# Substitutions in an antibody Fv against a DUF982 protein

The target is a DUF982 domain-containing protein from the Sinorhizobium/Ensifer group, and the sequence used may be a single domain of it. Its site combines aspartate-rich loops with helices bearing both nonpolar and charged side chains.

Target sequence: MGTVWGECVILDLPDLDGVQIVWHPAYAARLLIDSWPVDHGRAYGTAINACADAMVGICTGERARIAFIAAINEAKIDLLA

Starting Fv: VH: QVQLVQSGAEVKKPGSSVKVSCKASGGSISRLRISWVRQAPGQGLEWMGWIISKYGSTNYAQKFQGRVIITADESSNTAYMELNSLKSEDTAVYYCAKGASRYYTISSYYVYVGLAIWGQGTMVTVSS VL: DIVLTQTPLSLPVSLGDQASISCRSSQSLDFGLLEANLHWYLQKPGQSPKLLIYKVSNRASGVPDRFSGSGSGTDFTLKISRVEAEDLGVYFCSQRYFNQRVTFGAGTKLELK

Co-folded model of the target and the binder:
Amino acid sequence: MGTVWGECVILDLPDLDGVQIVWHPAYAARLLIDSWPVDHGRAYGTAINACADAMVGICTGERARIAFIAAINEAKIDLLA
Amino acid sequence: QVQLVQSGAEVKKPGSSVKVSCKASGGSISRLRISWVRQAPGQGLEWMGWIISKYGSTNYAQKFQGRVIITADESSNTAYMELNSLKSEDTAVYYCAKGASRYYTISSYYVYVGLAIWGQGTMVTVSS
Amino acid sequence: DIVLTQTPLSLPVSLGDQASISCRSSQSLDFGLLEANLHWYLQKPGQSPKLLIYKVSNRASGVPDRFSGSGSGTDFTLKISRVEAEDLGVYFCSQRYFNQRVTFGAGTKLELK
């Protein structure tokens, strides 16, 4: 399911080469599950659920994007755009 | 390619502590998730915890909570695992390991592939 | 913590046999359409473990196509279509559900009859 965001989210994560350019909730969910530098937090949990819900159309892609950015800020990850 | 080289074998008395080192080459340790896994003779693998030093982030297995301290020194590009209050049951080979990822050009994604890079192991023997 | 139960613990084979190893988790490892972080490692005597299969079914670099992985939910399987001498050793499954603690199965020793 490709619910493409109007604006991408660009971030740097551990173990991954290069910056990550995220256009949709499916990849955001993958990053949250596989590569996140912390294993807890309210925004982290909200982002996981919102991105999964957006993949199946239960919530909007933009709500998932906002939740993803909140998780980035909570984890103190470098948000590059 | 990142490589992990560990410190040499150690013999320790019960009640003491051990600190095993894991030096990374080919990349900065600060950006890596370094895991520690041990294996007692003839036994299976036990995950002990991980560190990502850039984020000050650690996670420890419940069994080792309170006895293990995992740290990293960015200036020497080295991670450390310290295990306190040693018992004979702590006799094991201790490994450091890191995850890897594969880039899929068609999808423009990185995919996590598990613990692909392992150090050579450090034998720690705890005996009276 | 999520417990992984491997069966069998010992699997005697003849060279050329098909082999099958099971890994069952104490809870589902699924999350939507995303592949589970269920991985398989092979440890040969005197060596560090080596990644064999990642995310259920994907072969690591250099792993022969006689190795295949499958499964979902709580039940996962590693198969070897024709066992060769170099395949002997101990196989471990591992999991990381989300960014939580890692666990390993107890291992399955693949050995000659």
């Amino acid at each position: 399911m490709g619910t493409v965001w109007g604006e991408c989210v660009i971030l740097d994560l551990p173990d991954l080469d290069g910056v990550q350019i995220v256009w949709h909730p499916a990849y955001a969910a993958r990053l949250l599950i596989d590569s996140w530098p912390v294993d807890h937090g309210r925004a982290y949990g909200t982002a996981i659920n919102a991105c999964a819900d957006a993949m199946v159309g239960i919530c909007t892609g933009e709500r998932a994007r906002i939740a993803f950015i909140a998780a980035i800020n909570e984890a103190k990850i470098d948000l590059l755009a | 390619q990142v490589q992990l080289v560990q410190s040499g074998a150690e013999v320790k008395k019960p009640g003491s502590s051990v600190k095993v080192s894991c030096k990374a080459s080919g990349g900065s340790i600060s950006r890596l998730r370094i895991s520690w896994v041990r294996q007692a003779p003839g036994q299976g693998l036990e995950w002990m915890g991980w560190i990502i030093s850039k984020y000050g982030s650690t996670n420890y297995a419940q069994k080792f909570q309170g006895r293990v301290i995992i740290t990293a020194d960015e200036s020497s590009n080295t991670a450390y695992m310290e295990l306190n209050s040693l018992k004979s049951e702590d006799t094991a080979v201790y490994y450091c390991a890191k995850g890897a990822s594969r880039y899929y050009t068609i999808s423009s994604y990185y995919v996590y592939v598990g613990l692909a890079i392992w150090g050579q192991g450090t034998m720690v023997t705890v005996s009276s | 913590d999520i417990v992984l139960t491997q069966t069998p613990l010992s699997l005697p084979v003849s060279l050329g046999d098909q082999a099958s190893i099971s890994c069952r988790s104490s809870q589902s490892l699924d999350f939507g359409l995303l592949e589970a972080n269920l991985h398989w490692y092979l440890q040969k005597p005197g060596q560090s473990p080596k990644l064999l299969i990642y995310k259920v079914s994907n072969r690591a670099s250099g792993v022969p196509d006689r190795f295949s992985g499958s499964g979902s939910g709580t039940d996962f399987t590693l198969k070897i279509s024709r066992v060769e001498a170099e395949d002997l050793g101990v196989y471990f499954c591992s999991q990381r559900y989300f960014n939580q603690r890692v666990t390993f199965g107890a291992g399955t020793k693949l050995e000659l009859k």

Numbering runs sequentially along each chain, not by an antibody scheme. All structures and effects here come from computation, not experiment. Each variant is compared with the baseline, the best design up to that point.

## Heavy-chain Leu33 with light-chain Val31, Val33 and Arg55

Our calculations indicate that leucine in place of heavy-chain Arg33, with valine in place of light-chain Phe31 and Leu33 and arginine in place of light-chain Lys55, strongly disfavors complex formation. No reliable pose emerges. In the baseline, heavy-chain Arg33 hydrogen-bonds to the backbone of target Trp36, which a leucine side chain cannot do. The valines also shorten side chains that cover target Ile33, Ile48, Ala52 and Met55, so either loss could matter.

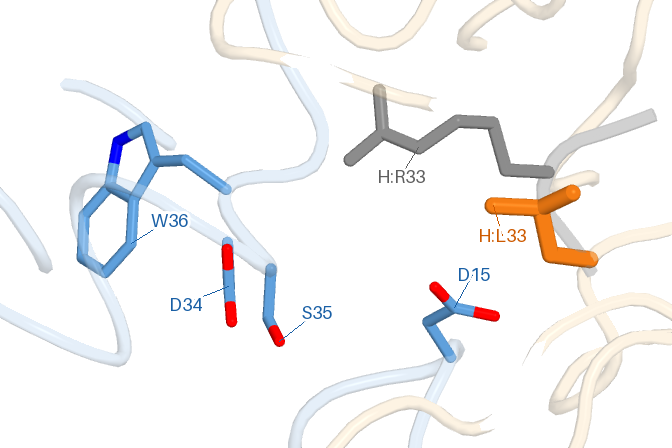
Leucine in place of heavy-chain Arg33 near target Asp15, Asp34 and Trp36, with the old side chain gray, the new one orange and target residues blue. Each close-up shows one of several predicted models, with close polar atoms joined by dashes; a bond that most other predictions lack is treated as absent in the text.

## Heavy-chain Lys112 with light-chain Ser35

With lysine in place of heavy-chain Tyr112 and serine in place of light-chain Glu35, predicted binding worsens sharply. The tyrosine rests against target Asp34. The lysine keeps that contact, reaches target Leu16 and forms a salt bridge with target Asp15, while neither light-chain residue makes a steady contact. These apparent gains leave the decline unexplained.

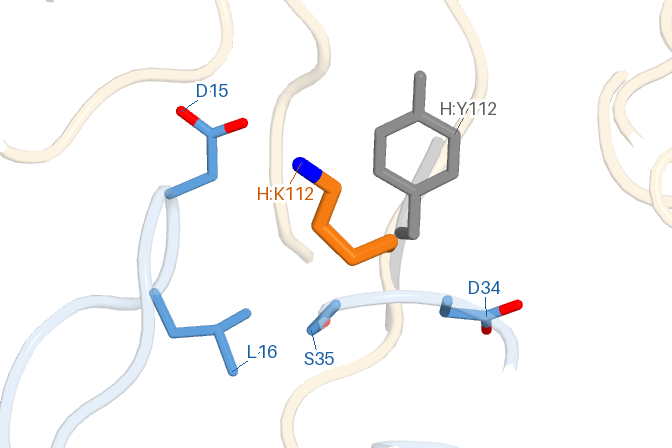
Lysine in place of heavy-chain Tyr112 near target Asp15, Leu16 and Asp34.

## Heavy-chain Leu31 and His33 with light-chain Ile37 and Tyr98

The computed verdict on leucine in place of heavy-chain Arg31, histidine in place of heavy-chain Arg33, isoleucine in place of light-chain Asn37 and tyrosine in place of light-chain Phe98 is greatly reduced binding. The Fv cannot be placed with confidence. Nonpolar side chains cannot reproduce the salt bridge from heavy-chain Arg31 to target Asp12, or the hydrogen bond from light-chain Asn37 to target Asp34. The tyrosine also adds a hydroxyl to a ring that lay against target Ile33 and Ile48.

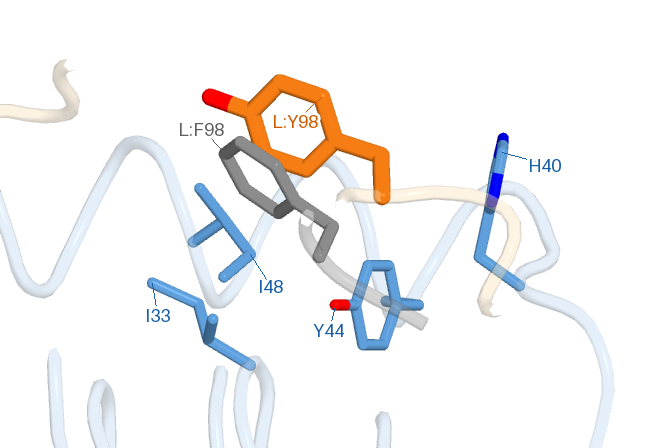
Tyrosine in place of light-chain Phe98 near target Ile33, Tyr44 and Ile48.

## Heavy-chain His54 and Gly57

For the variant with histidine in place of heavy-chain Lys54 and glycine in place of heavy-chain Ser57, the modelled interface binds worse. In CDR-H2, the lysine bridges target Asp12 and Asp78, and the serine hydrogen-bonds to the backbone of target Pro37. Neither replacement holds a steady contact. Histidine is shorter and mostly uncharged, so it probably suits the acidic pair less well.

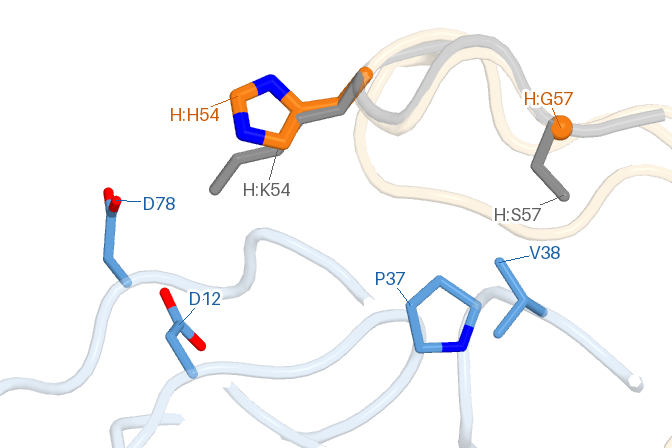
Histidine and glycine in place of heavy-chain Lys54 and Ser57 near target Asp12, Pro37 and Asp78.

## Heavy-chain Tyr33, Ile101 and Ile109 with light-chain Trp99

Our calculations indicate that tyrosine in place of heavy-chain Arg33, isoleucine in place of heavy-chain Ser101 and Tyr109, and tryptophan in place of light-chain Asn99 heavily disfavor the complex. Its geometry becomes uncertain. The original arginine and asparagine bond to the target backbone around Trp36, where large rings may fit poorly. Isoleucine also cannot supply the hydrogen bond from heavy-chain Tyr109 to target His24.

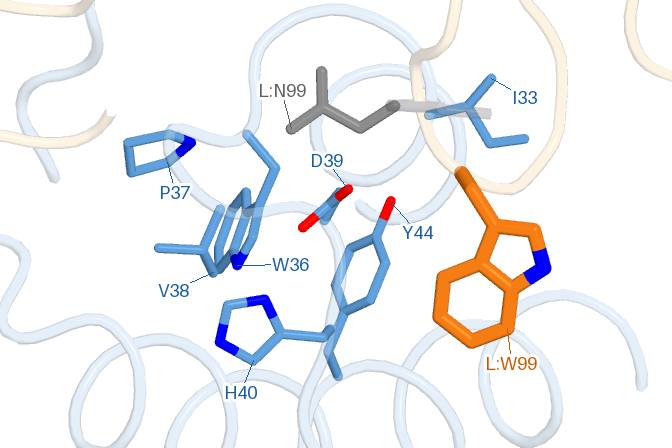
Tryptophan in place of light-chain Asn99, laid onto the baseline pose near target Trp36, Val38 and Asp39.

## Heavy-chain Tyr31, Ser33 and Ala59 with light-chain Arg55

With tyrosine in place of heavy-chain Arg31, serine in place of heavy-chain Arg33, alanine in place of heavy-chain Asn59 and arginine in place of light-chain Lys55, expected binding falls steeply. No dependable pose is found. The asparagine only grazes target Asp39, and the light-chain substitution preserves charge. The likelier cause is removing both CDR-H1 arginines from beside target Asp12 and Asp15.

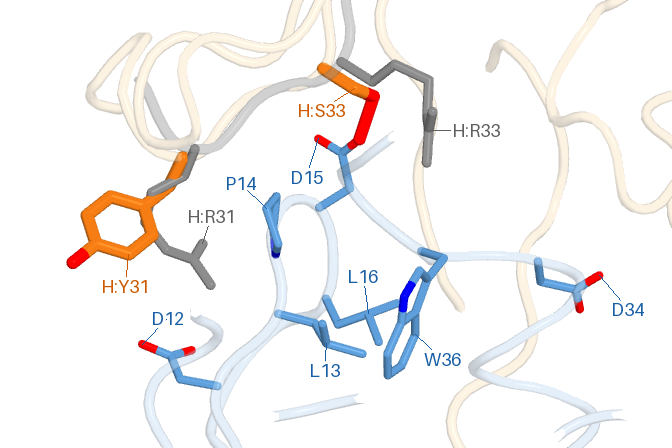
Tyrosine and serine in place of heavy-chain Arg31 and Arg33 near target Asp12, Asp15 and Trp36.

## Heavy-chain Tyr31, Arg57 and Ile101 with light-chain Ile98

The predicted verdict on tyrosine in place of heavy-chain Arg31, arginine in place of heavy-chain Ser57, isoleucine in place of heavy-chain Ser101 and isoleucine in place of light-chain Phe98 is reduced binding. Heavy-chain Tyr31 keeps the backbone bond to target Asp15 but loses the salt bridge to target Asp12 and the bonds to the target's Leu13 and Leu16 backbone. Heavy-chain Arg57 gives up the bond to target Pro37, and light-chain Asn99 loses its backbone partners. The isoleucines add packing on target Leu16 and Tyr44, apparently too little to compensate.

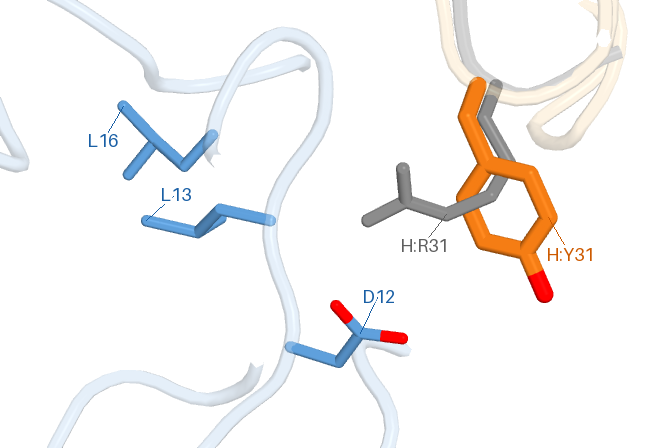
Tyrosine in place of heavy-chain Arg31 near target Asp12, Leu13 and Leu16.

## Heavy-chain Asp101 and Phe109 with light-chain Tyr31 and Leu37

With aspartate in place of heavy-chain Ser101, phenylalanine in place of heavy-chain Tyr109, tyrosine in place of light-chain Phe31 and leucine in place of light-chain Asn37, the modelled interface binds far worse. No pose is trustworthy. The aspartate may be repelled by target Asp15, while phenylalanine and leucine lack the groups that bonded to target His24 and Asp34. The added light-chain hydroxyl may also suit the nonpolar patch at target Ile33, Ile48 and Ala52 poorly.

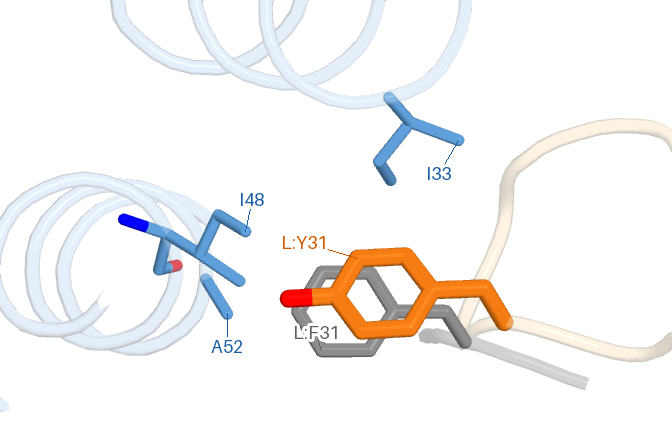
Tyrosine in place of light-chain Phe31 near target Ile33, Ile48 and Ala52.

## Heavy-chain Asp99 with light-chain Lys99

Our calculations indicate that aspartate in place of heavy-chain Gly99, with lysine in place of light-chain Asn99, strongly disfavors binding. Where glycine merely brushed target Asp15, aspartate brings a like charge close, probably at a cost. The lysine lies against target Tyr44, abandoning the asparagine's hydrogen bonds to the backbone of target Trp36 and Val38.

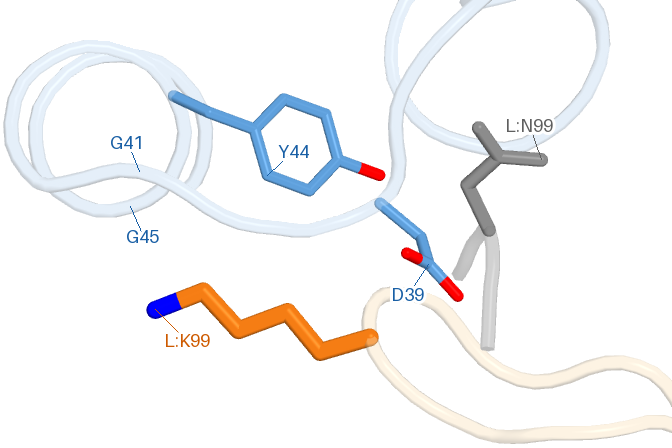
Lysine in place of light-chain Asn99, with the old binder laid onto the new pose, near target Asp39 and Tyr44.

## Heavy-chain Thr55, Lys59 and Arg98 with light-chain Ser34

With threonine in place of heavy-chain Tyr55, lysine in place of heavy-chain Asn59, arginine in place of heavy-chain Lys98 and serine in place of light-chain Leu34, predicted binding worsens greatly. The new lysine and arginine form salt bridges with target Asp39 and Asp17, and the serine bonds to target Asp34. However, the tyrosine's packing on target Pro37 and Ile77 disappears, as does the leucine's on target Ala29, Arg30 and Ile33. Light-chain Asn99 also loses its backbone partners. Added charge pairs seem a poor exchange for these contacts.

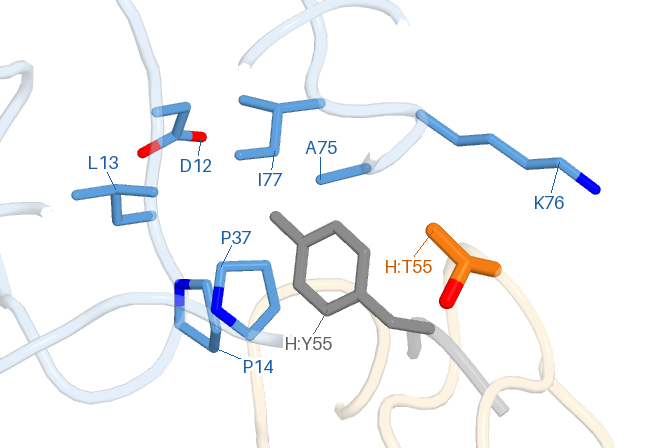
Threonine in place of heavy-chain Tyr55 near target Pro37, Lys76 and Ile77.

## Heavy-chain Leu101 and Arg112

The computed verdict on leucine in place of heavy-chain Ser101 and arginine in place of heavy-chain Tyr112 is much weaker binding. There is no credible pose to inspect. The serine only skims target Asp15 and Leu16, while the tyrosine packs on target Asp34. Taken with the earlier lysine variant, this suggests that a positive side chain is a poor substitute for the ring, although neither was tested alone.

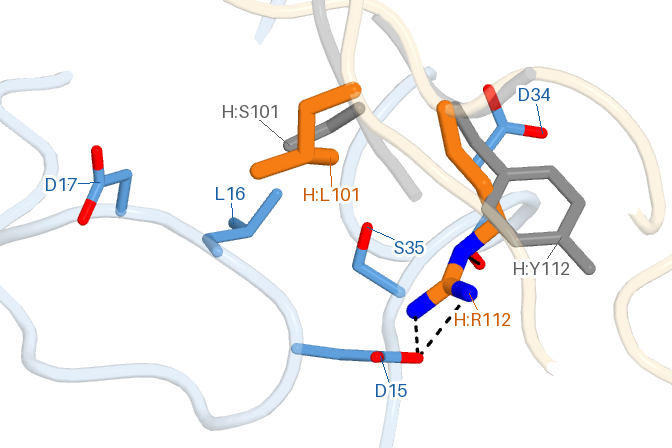
Leucine and arginine in place of heavy-chain Ser101 and Tyr112 near target Asp15, Leu16 and Asp34.

## Heavy-chain Glu109 and Ile111

For the variant with glutamate in place of heavy-chain Tyr109 and isoleucine in place of heavy-chain Val111, the modelled interface binds better. Glutamate preserves the hydrogen bond to target His24 and the packing on target Tyr27. The slightly larger isoleucine reaches target Arg30, whereas valine had no steady contact. That packing may help, as may a negative charge near the arginine. Both substitutions enter the baseline.

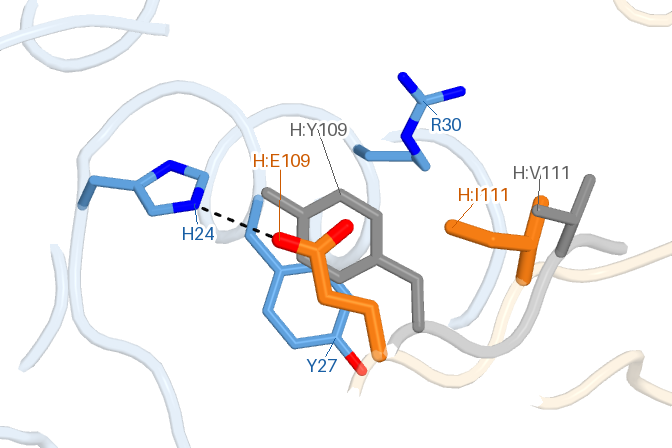
Glutamate and isoleucine in place of heavy-chain Tyr109 and Val111 near target His24, Tyr27 and Arg30.

## Heavy-chain Val55 and Ser110

Our calculations indicate that valine in place of heavy-chain Tyr55 and serine in place of heavy-chain Tyr110 disfavor complex formation. Valine still meets target Pro37 but no longer Ile77. Serine keeps the contact with target Leu16 and the backbone bond to target Tyr27, but loses target Asp17 and Gly18. Heavy-chain Ile111 also slips off target Arg30. Both replacements appear too short to cover what the rings did.

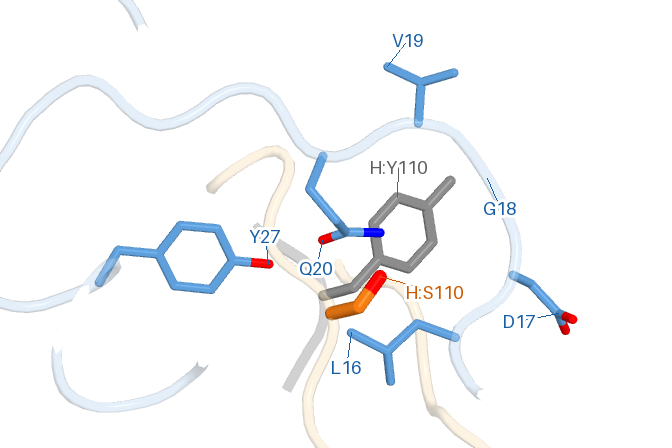
Serine in place of heavy-chain Tyr110 near target Leu16, Asp17, Gly18 and Tyr27.

## Heavy-chain Ser55 with light-chain Leu96

With serine in place of heavy-chain Tyr55 and leucine in place of light-chain Arg96, expected binding drops sharply. Serine makes no steady contact where the ring covered target Pro37 and Ile77, and nearby heavy-chain Ser57 loses its bond to the target backbone. Leucine cannot make the arginine's hydrogen bond to the backbone of target Asp34. Both losses plausibly contribute.

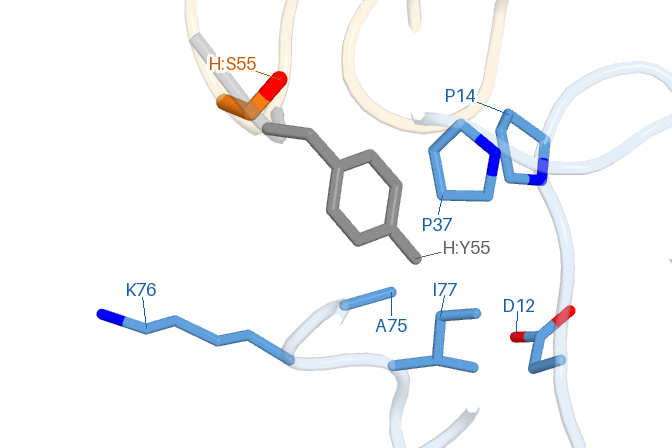
Serine in place of heavy-chain Tyr55 near target Pro14, Pro37 and Ile77.

## Heavy-chain Tyr101 and Ser106 with light-chain Asp97 and Met98

The predicted verdict on tyrosine in place of heavy-chain Ser101, serine in place of heavy-chain Ile106, aspartate in place of light-chain Tyr97 and methionine in place of light-chain Phe98 is improved binding. In the current baseline, heavy-chain Ser101 touches target Leu16 and bonds to target Asp17. Tyrosine instead packs on target Asp15 and Leu16 and hydrogen-bonds to target Ser35 and the Asp34 backbone, linking separate stretches of the site.

The flexible methionine keeps target Ile33 and Ile48, adds Tyr44, and bonds through its backbone to target His40. Light-chain Gln100 now engages target Ile33 and Asp34, while light-chain Asn99 releases the target's Trp36 and Val38 backbone, so those bonds appear replaceable. The new serine and aspartate make little or no contact. No single substitution can be credited, and all four join the baseline.

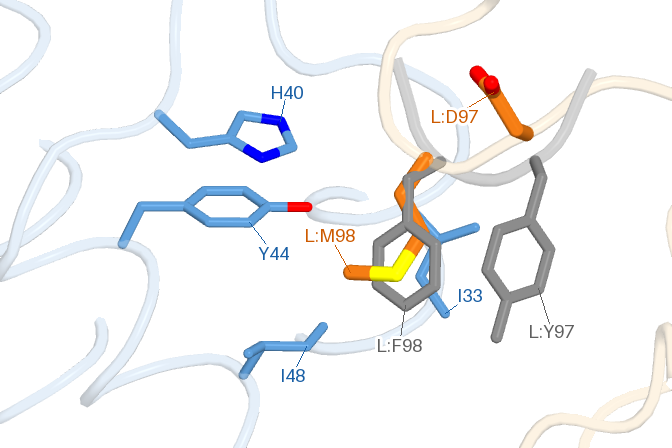
Aspartate and methionine in place of light-chain Tyr97 and Phe98 near target Ile33, His40, Tyr44 and Ile48.

## Heavy-chain Tyr109 and Leu110 with light-chain Arg55 and His100

With tyrosine in place of heavy-chain Glu109, leucine in place of heavy-chain Tyr110, arginine in place of light-chain Lys55 and histidine in place of light-chain Gln100, the modelled interface binds worse. The glutamate by now forms a salt bridge with target Arg30, and the restored tyrosine loses both this and the bond to target His24. Leucine gives up target Asp17 and Gln20. The arginine keeps the salt bridge to target Asp34, but histidine no longer packs on that residue. The lost CDR-H3 contacts offer the most direct explanation.

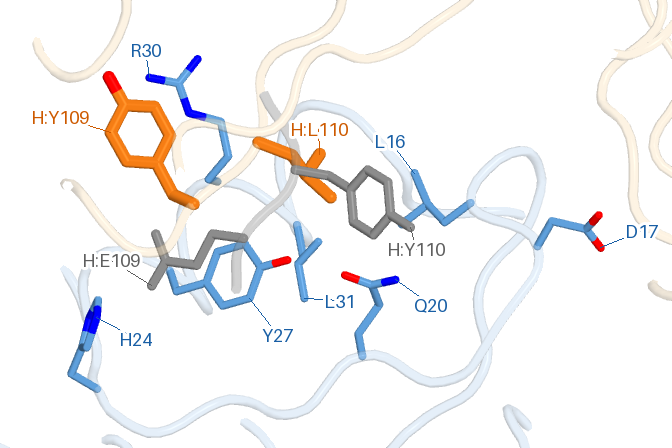
Tyrosine and leucine in place of heavy-chain Glu109 and Tyr110 near target Asp17, Gln20, His24 and Arg30.

## Heavy-chain Gln33 and Tyr57

Our calculations indicate that glutamine in place of heavy-chain Arg33 and tyrosine in place of heavy-chain Ser57 strongly disfavor the complex. No convincing pose remains. The arginine bonds to the backbone of target Ser35 and Trp36, which the shorter, neutral glutamine may fail to reach. The bulky tyrosine may also crowd target Pro37, where serine made a hydrogen bond.

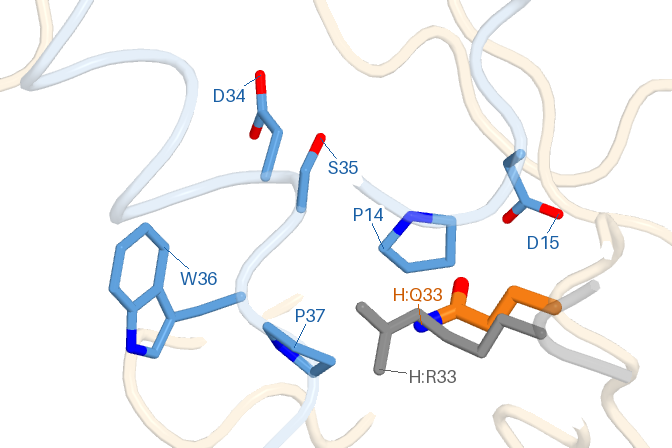
Glutamine in place of heavy-chain Arg33, laid onto the baseline pose near target Asp15, Ser35 and Trp36.

## The resulting design

The best design carries heavy-chain Tyr101, Ser106, Glu109 and Ile111 with light-chain Asp97 and Met98. It is predicted to bind far better than the starting Fv, and its interface is modelled with confidence.

Final Fv: VH: QVQLVQSGAEVKKPGSSVKVSCKASGGSISRLRISWVRQAPGQGLEWMGWIISKYGSTNYAQKFQGRVIITADESSNTAYMELNSLKSEDTAVYYCAKGAYRYYTSSSEYIYVGLAIWGQGTMVTVSS VL: DIVLTQTPLSLPVSLGDQASISCRSSQSLDFGLLEANLHWYLQKPGQSPKLLIYKVSNRASGVPDRFSGSGSGTDFTLKISRVEAEDLGVYFCSQRDMNQRVTFGAGTKLELK

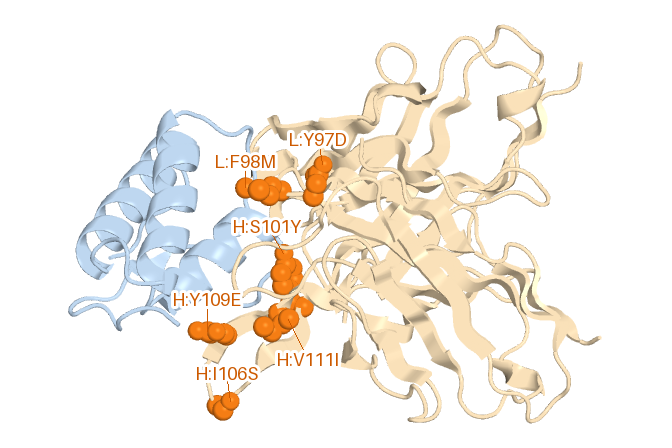
The whole final complex, with the target pale blue, the binder pale orange and side chains that differ from the start as orange spheres.

## What this target wants from a binder

Because substitutions were always combined, preferences at individual positions are inferences. Along the target's loops, the predictions favor long, positive side chains: heavy-chain Arg31 and Lys54 at target Asp12 and Asp78, and heavy-chain Arg33 at the target's Ser35 and Trp36 backbone. Every variant replacing that last arginine lacks a reliable pose. Small, polar heavy-chain Ser57 suits the backbone of target Pro37.

They also favor heavy-chain tyrosines at 55, over target Pro37 and Ile77, at 101 and 110, around target Leu16, and at 112, against target Asp34. That aspartate takes polar bonds from light-chain Asn37, Lys55 and Arg96. Target His24, Tyr27 and Arg30 suit heavy-chain Glu109 and Ile111, while the helical surface from target Ile33 to Met55 suits nonpolar light-chain Phe31, Leu33, Leu34 and Met98.

The predictions argue against acidic side chains beside target Asp15, against shrinking the contacting tyrosines at heavy-chain 55 and 110, and against trading established packing for extra salt bridges.